# Minibinder Edits at the Interface with a YacL Family Protein

The target is a YacL family protein from Thaumasiovibrio.

Target sequence: MEYEFKKNTLDGTFFATFSMGHEVIGRWLLDEVGSEPEGVRALLLECASLTLSQSEWRKMGREFSLLIQNGEVTVLANVLLTDNPELDEQHQQQHLDYYDDELTAICGLEDFQALLQDWLDFICGR

Starting binder sequence: QEEEEEDERMQRRLIAYFRLAVHEMRRAGMSEERIERYRQLFDEWLRNRRRTGLTFQEYLRQRGMGEEYGEVYRRLQALLARIQGRPPRSQ

The two are predicted to dock like this:
């Protein structure tokens, strides 16, 4: 998993680009976590706790959700949280937030922790 | 125009759901060779799904692979229920 962070100097917004197969992690990071250092620190503490206890943890966001289990992190778009995703157009979503080609990503917990630390360093100006 | 965009969104969701299923196949110890066979069948099914009107499970059942994938599907449903904080459907 490779990534790069950028800040738009004109309006102060942040961008994250991720290697193929992990782009939804960037969407989750920007839209659900954002650039508040205390929020990132809280996530890092949660990850450390999960490494020790090997327990499962989940967090349902507005558009993206997170599951950590067995040392793996799954990020997915909430449009996948349906009982029968193979239904026809009657169960379709009208949201236009499908700008990337991927709605799910999986990475190791260690890689996820490194990502969060790098993000924290970036937003803090390091 | 709208029907094309709607179908593309549905295809993206179906592809994403299958990626989660592949992960469950790996967790269950399925060989990469077997997983690749499922991927090929999924691609064939996806291209023809509107013409046939079949779900992927129905498509696999016609090829004698429905029982194995049914277990994968149940595990995936349990995963999605846990993310939502719901008890998994046990049958």
């Amino acid at each position: 998993m490779e990534y790069e962070f950028k800040k738009n100097t004109l309006d102060g917004t942040f961008f994250a680009t991720f290697s193929m197969g992990h782009e939804v992690i960037g969407r989750w990071l920007l839209d659900e976590v954002g650039s508040e250092p205390e929020g990132v620190r809280a996530l890092l503490l949660e990850c450390a706790s999960l490494t020790l206890s090997q327990s499962e943890w989940r967090k349902m966001g507005r558009e993206f959700s997170l599951l950590i289990q067995n040392g793996e992190v799954t990020v997915l778009a909430n449009v996948l949280l349906t009982d029968n995703p193979e239904l026809d157009e009657q169960h379709q979503q009208q949201h236009l937030d499908y700008y990337d080609d991927e709605l799910t990503a999986i990475c190791g917990l260690e890689d996820f922790q490194a990502l969060l630390q790098d993000w924290l360093d970036f937003i803090c100006g390091r | 125009q709208e029907e094309e965009e709607e179908d593309e969104r549905m295809q993206r969701r179906l592809i994403a759901y299958f990626r989660l299923a592949v992960h469950e196949m790996r967790r269950a110890g399925m060989s990469e060779e077997r997983i690749e066979r499922y991927r090929q069948l999924f691609d064939e099914w996806l291209r023809n799904r509107r013409r046939t009107g079949l779900t992927f499970q129905e498509y696999l059942r016609q090829r004698g692979m429905g029982e194995e994938y049914g277990e994968v599907y149940r595990r995936l449903q349990a995963l999605l229920a846990r993310i939502q904080g719901r008890p998994p459907r046990s049958q």

All structures and binding effects described here are computed; none has been measured.

## Helices 1 and 4 against the target's 80–85 segment

The first candidate changes Y to M at position 17, in binder helix 1, and on this prediction binds about as well as the starting design. Methionine keeps the tyrosine's contact with target P85 and also reaches target L80, while binder I83 loses target L81. The starting design remains the reference, against which candidates are compared until one replaces it.

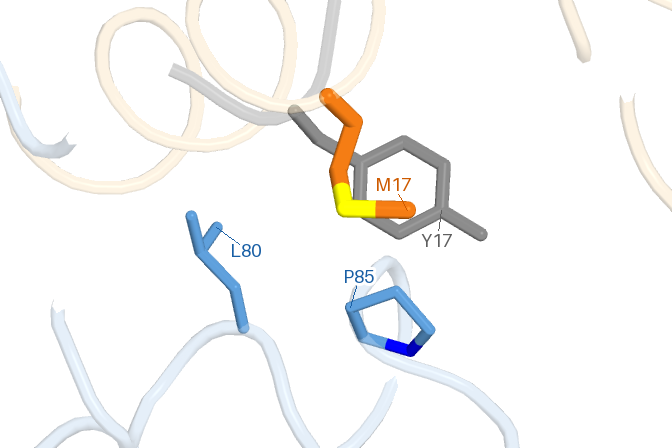
Y to M at position 17 near target L80 and P85, with the old side chain gray, the new one orange and target residues blue. The close-ups each come from a single predicted structure, whose polar contacts are dashed; some don't hold up in repeat predictions, and the text doesn't count them.

With Q to A at position 84, in helix 4, the binder should hold the target more avidly than the reference. Both residues rest against target L81, so a small nonpolar group may suit that leucine better than a polar amide. Binder R13, R27 and Q77 also gain contacts. This candidate becomes the reference.

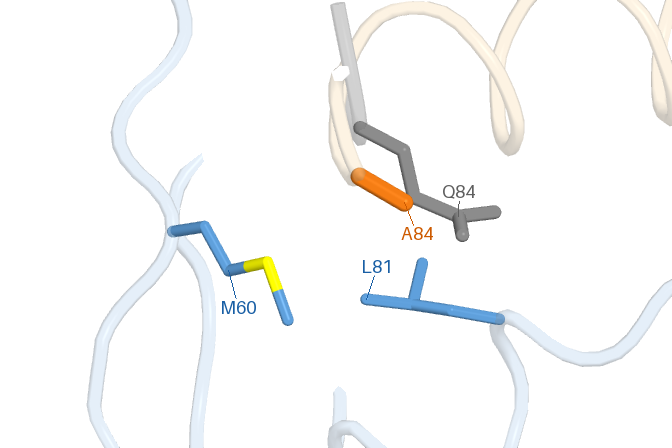
Q to A at position 84, with target M60 and L81.

With E to Q at position 8, L to K at position 20 and A to K at position 84, the binder is predicted to fall far below the reference. No reliable bound arrangement emerges. Binder L20 and A84 lie against target T104 and L81 respectively, where lysine's charge could be costly, but the effects cannot be separated.

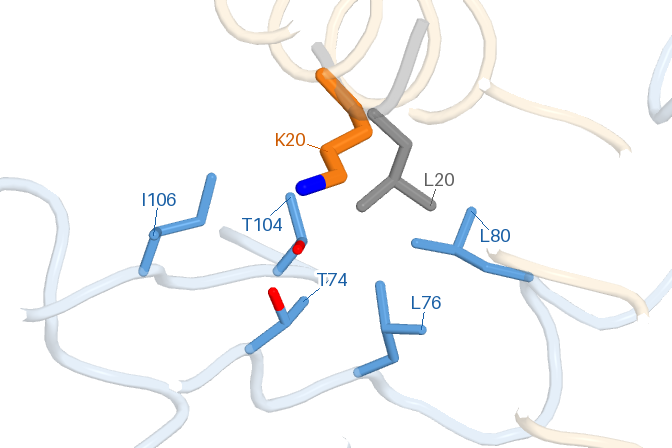
L to K at position 20, with target T74, L76, L80, T104 and I106.

The model indicates that L to D at position 80 greatly weakens the interface. The binder's leucine, in helix 4, packs against target L81, whereas the aspartate version cannot be placed with confidence. A short, charged side chain is probably a poor partner for this hydrophobic surface.

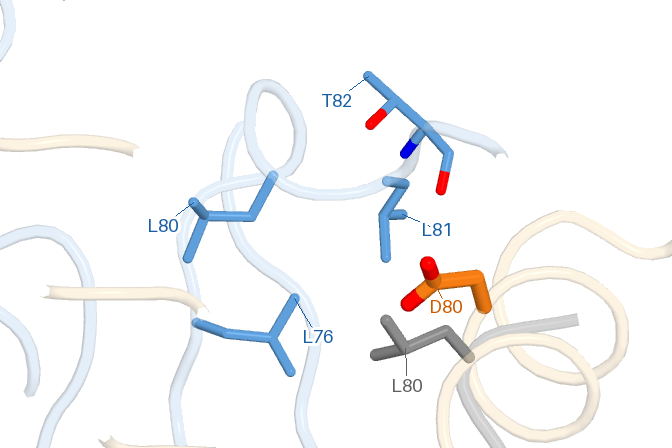
L to D at position 80, with target L76, L80, L81 and T82.

## Helix 1 along the target's 96–104 stretch

In silico, R to A at position 13 lowers affinity relative to the reference. The arginine lies across target V79 and L103; alanine loses both and touches target L96 instead. This suggests that the arginine's long hydrocarbon stem supplies packing that a methyl group cannot replace.

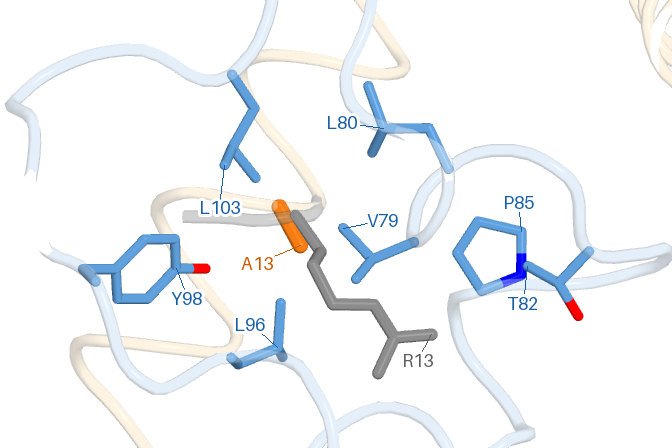
R to A at position 13, with target residues including V79, L96 and L103.

The neighbouring edit, R to T at position 12, is computed to neither help nor hurt binding. In the reference, this arginine only grazes target Y99, D100 and L103. Threonine settles against L103 to no evident benefit, and the edit is not kept.

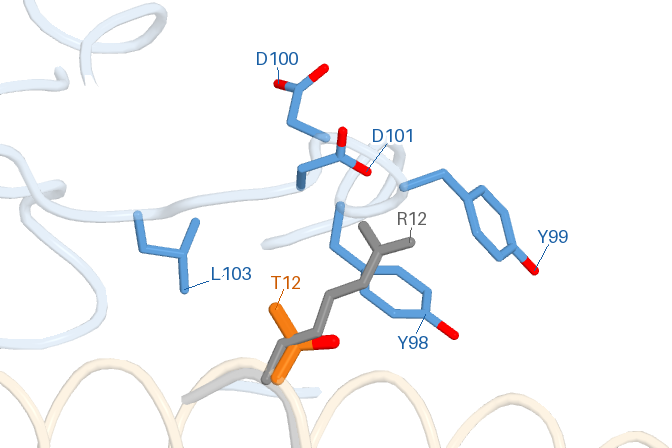
R to T at position 12, with target Y98, Y99, D100, D101 and L103.

On this prediction, L to V at position 20 would make binding much weaker. The leucine's contact with target T104 gives way to an uncertain complex. Valine is also hydrophobic, so the likely problem is its shorter reach or its branching near the backbone, which is less favorable in a helix.

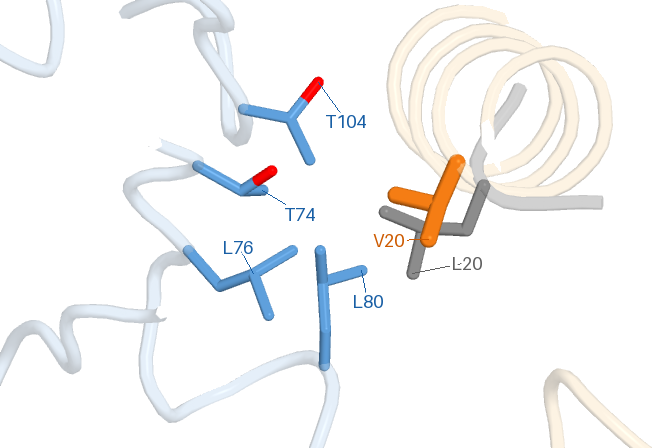
L to V at position 20, with target T74, L76, L80 and T104.

A binder with E to F at position 8 and L to Q at position 80 should bind far less avidly than the reference. The model again finds no dependable placement. Binder E8 has no lasting target contact, so replacing the leucine beside target L81 is the likelier cause, consistent with the aspartate result.

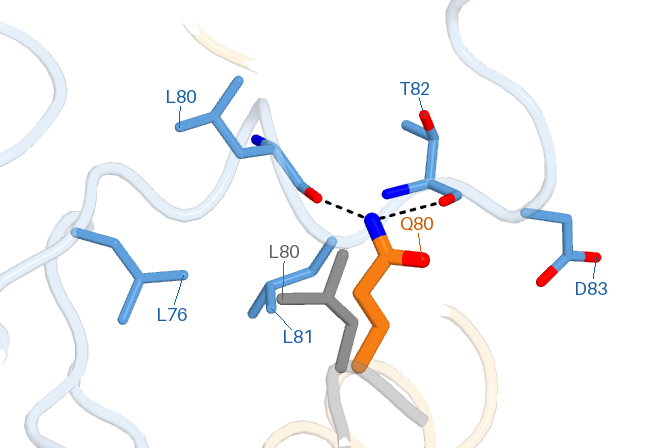
L to Q at position 80, with target L76, L80, L81, T82 and D83.

With R to M at position 12, the binder roughly matches the reference in predicted binding. Methionine merely brushes target Y99, D101 and L103. As with threonine, removing the charge matters little, suggesting a peripheral position. The reference is unchanged.

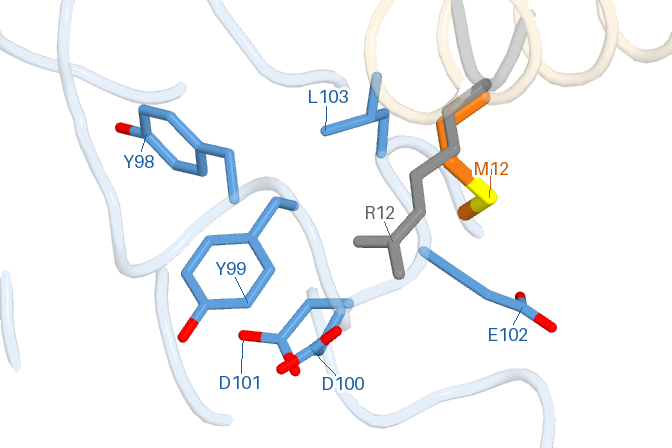
R to M at position 12, with target Y98 through L103.

## The helix 1 face from positions 13 to 20

According to the model, Y to W at position 17 strengthens the interface. Tryptophan retains the contact with target P85, which binder L14 now joins, and binder Y73 and Q77 gain hydrogen bonds to the backbone of target D83. The broader ring may seat this target loop better than tyrosine or methionine does. This candidate becomes the reference.

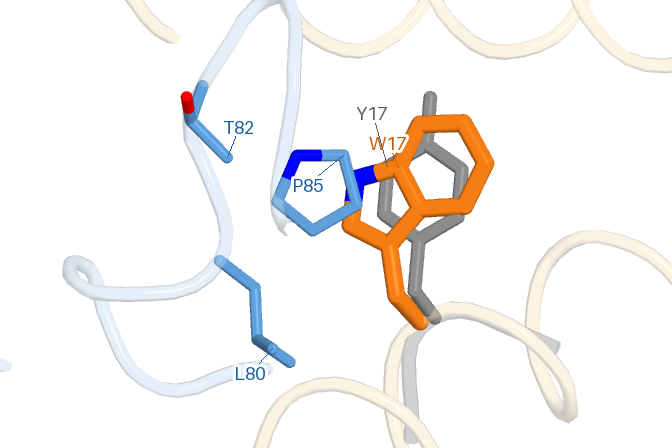
Y to W at position 17, with target L80, T82 and P85.

Together, R to I at position 13 and R to K at position 19 improve computed affinity over the reference. Isoleucine keeps target V79 and exchanges L103 for Q92, plausibly offering the bulk that alanine lacks. Lysine stays against target T104 but loses the arginine's salt bridge to target E102 in this model. Neither edit can be credited alone, and both are carried forward.

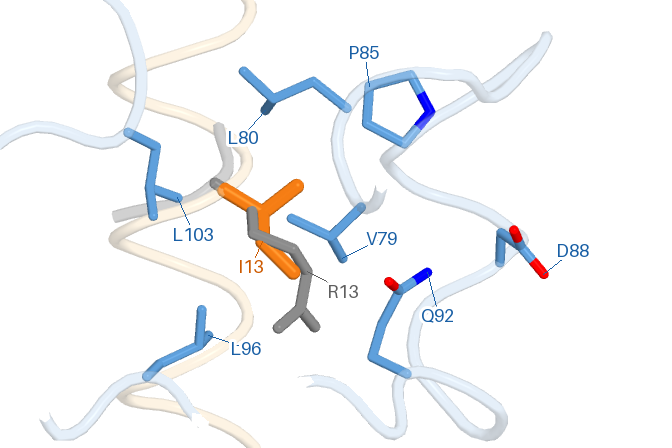
R to I at position 13, with target residues including V79, Q92 and L103.

The combination of I to K at position 13, L to Y at position 20 and Q to L at position 91 is predicted to hurt binding severely. The binder shifts on the target. Tyrosine leaves target L80 and T104 and hydrogen-bonds to the backbone of target S65, L67 and T74, while binder A16 and H23 lose target L103 and I106. Lysine moves to target L80 and L103, and position 91 stays uninvolved. The large ring may force the displacement, although it is not tested alone.

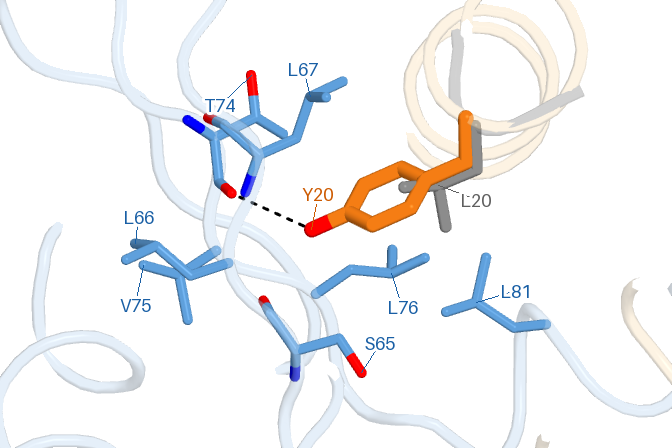
L to Y at position 20, with the old binder laid onto the new pose and target residues including S65, L67 and T74.

## Helix 4 and accompanying edits across the interface

By this prediction, L to F at position 79 would weaken binding sharply. Phenylalanine preserves the leucine's contact with target L67 and adds target T74, so the contacts do not explain the loss. A rigid ring may fit poorly against these strands.

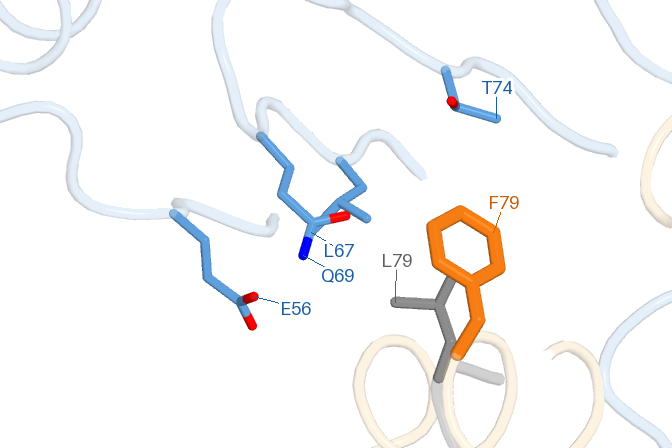
L to F at position 79, with target E56, L67, Q69 and T74.

The binder with E to R at position 6, E to F at position 24 and L to M at position 80 should bind more avidly than the reference. Neither R6 nor F24 engages the target consistently. Methionine extends the leucine's contact with target L81 to target L76 and L80, and binder W17 gains target T82. A flexible hydrophobic chain may fill this patch better, though its contribution is not isolated. All three edits enter the reference.

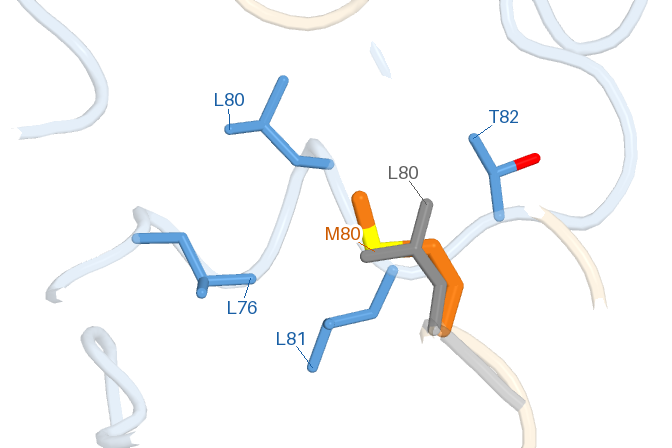
L to M at position 80, with target L76, L80, L81 and T82.

With R to K at position 6 and M to R at position 80, the modelled binder underperforms the reference by a wide margin. Lysine picks up target E86. Arginine forms a salt bridge with target D83 and hydrogen bonds to the backbone of target L80, L81 and T82, but gives up packing against target L76 and L80. These polar gains apparently fail to compensate, in keeping with the other polar replacements at position 80.

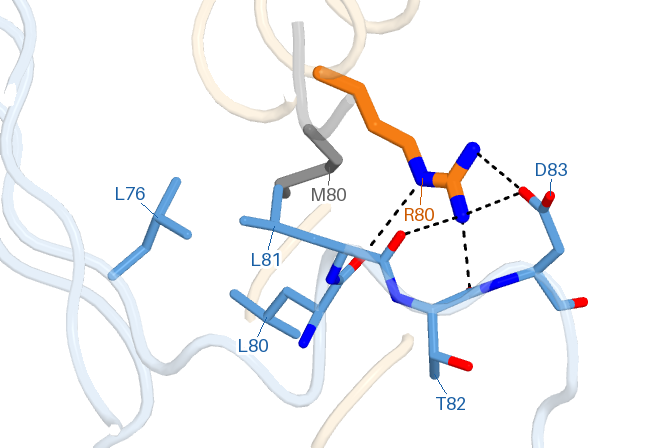
M to R at position 80, with target L76, L80, L81, T82 and D83.

The model finds that I to R at position 13 and W to Y at position 17, which restore the starting residues, weaken the interface. Arginine keeps target V79, L80 and L103 and adds a hydrogen bond to the backbone of target P85. Tyrosine holds P85 but loses target L80 and T82, which agrees with the earlier preference for tryptophan without isolating it here.

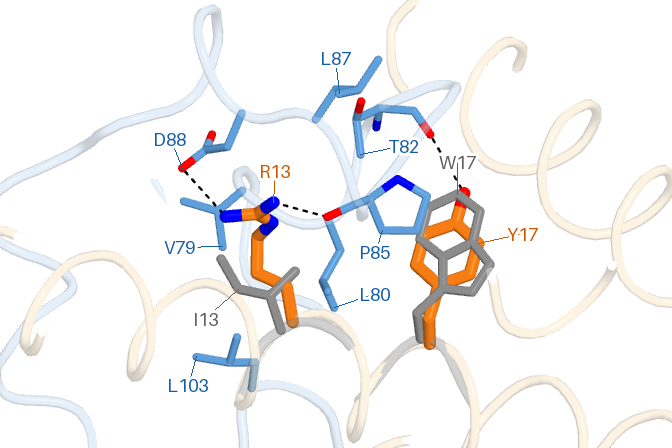
I to R at position 13 and W to Y at position 17, with target residues including V79, L80, T82, P85 and L103.

In silico, affinity with F to L at position 56 and A to G at position 84 is on par with the reference. Position 56, in helix 3, hydrogen-bonds to target E86 through its backbone, which leucine preserves. Glycine only skims target M60 and L81, suggesting that the alanine's packing is dispensable. Neither edit is retained.

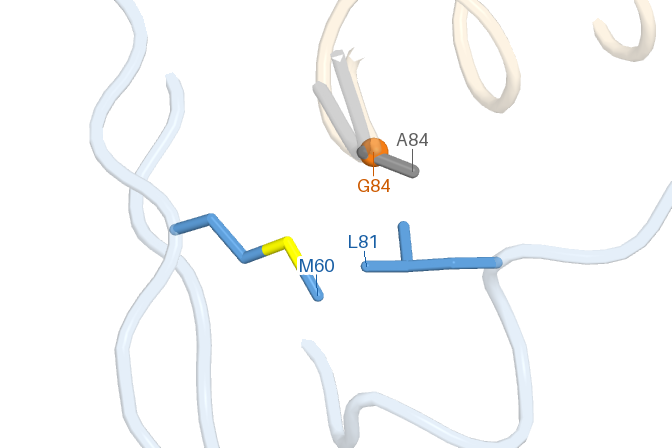
A to G at position 84, with target M60 and L81.

A candidate with K to P at position 19, R to N at position 27 and R to Y at position 82 is computed to bind far more weakly. It loses the salt bridges from binder K19 to target E102, R27 to target E72 and R82 to target E56. Tyrosine still packs against target E56 and R58 and adds L67. Proline may also distort helix 1, so the loss cannot be assigned to charge alone.

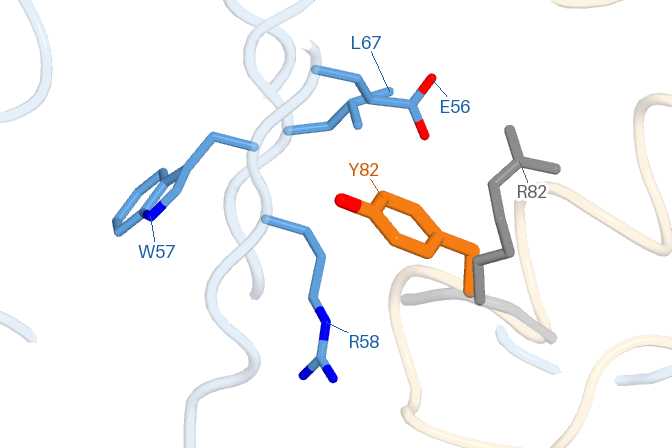
R to Y at position 82, with target E56, W57, R58 and L67.

On this prediction, A to E at position 16 with W to M at position 17 would make binding much weaker. Glutamate trades alanine's contact with target L80 for hydrogen bonds to target L103 and T104, and binder K19 loses its salt bridge to target E102. Methionine keeps target L80 and P85 but loses T82. Since methionine earlier matches tyrosine, a charge crowded in near target E102 may add to the cost of losing tryptophan.

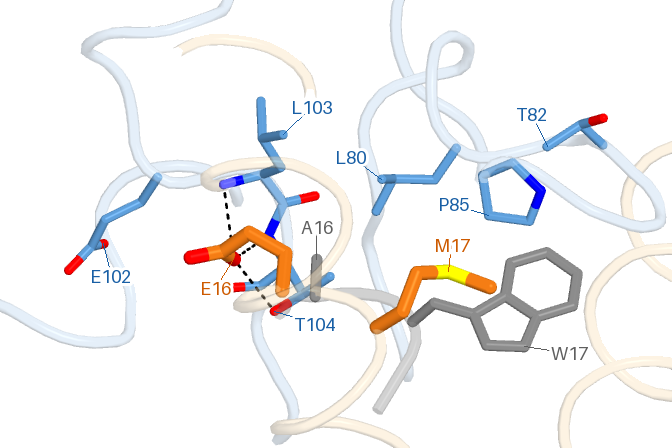
A to E at position 16 and W to M at position 17, with target L80, T82, P85, E102, L103 and T104.

## What the target favors

The best design is the reference established by the edits at positions 6, 24 and 80. It carries R6, I13, W17, K19, F24, M80 and A84, has a confidently modelled interface, and is predicted to bind far better than the start.

Best binder sequence: QEEEERDERMQRILIAWFKLAVHFMRRAGMSEERIERYRQLFDEWLRNRRRTGLTFQEYLRQRGMGEEYGEVYRRLQALMARIAGRPPRSQ

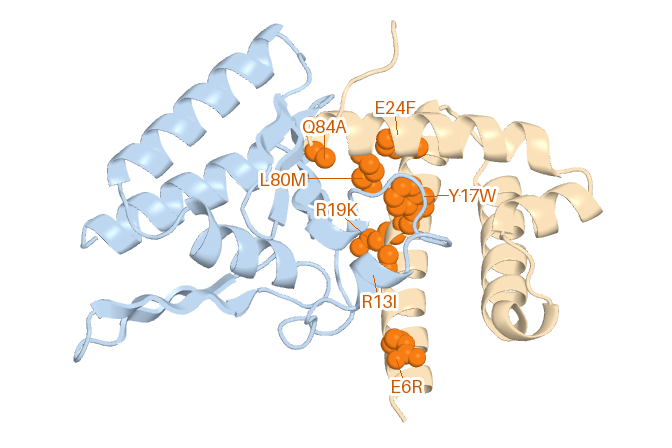
The final complex, with the target pale blue, the binder pale orange and side chains that differ from the start shown as orange spheres.

The predictions favor a hydrophobic interface carried by binder helices 1 and 4. In helix 1, they prefer a substantial side chain such as isoleucine at position 13 against target V79, L80 and L103, tryptophan at 17 against target P85, and leucine at 20 against target T104. Alanine at 16 appears worth keeping. In helix 4, they favor leucine at 79 against target L67, methionine or leucine at 80 against target L81, and a small residue at 84.

Around this core, the favored design pairs positive residues at binder positions 19, 27 and 82 with target E102, E72 and E56, although these salt bridges are not tested individually. Position 12 tolerates varied side chains. The predictions argue against polar or charged residues at 80, replacing leucine at 20, alanine at 13 and phenylalanine at 79. On less direct evidence, they also discourage glutamate at 16, proline at 19 and trading hydrophobic packing for extra hydrogen bonds.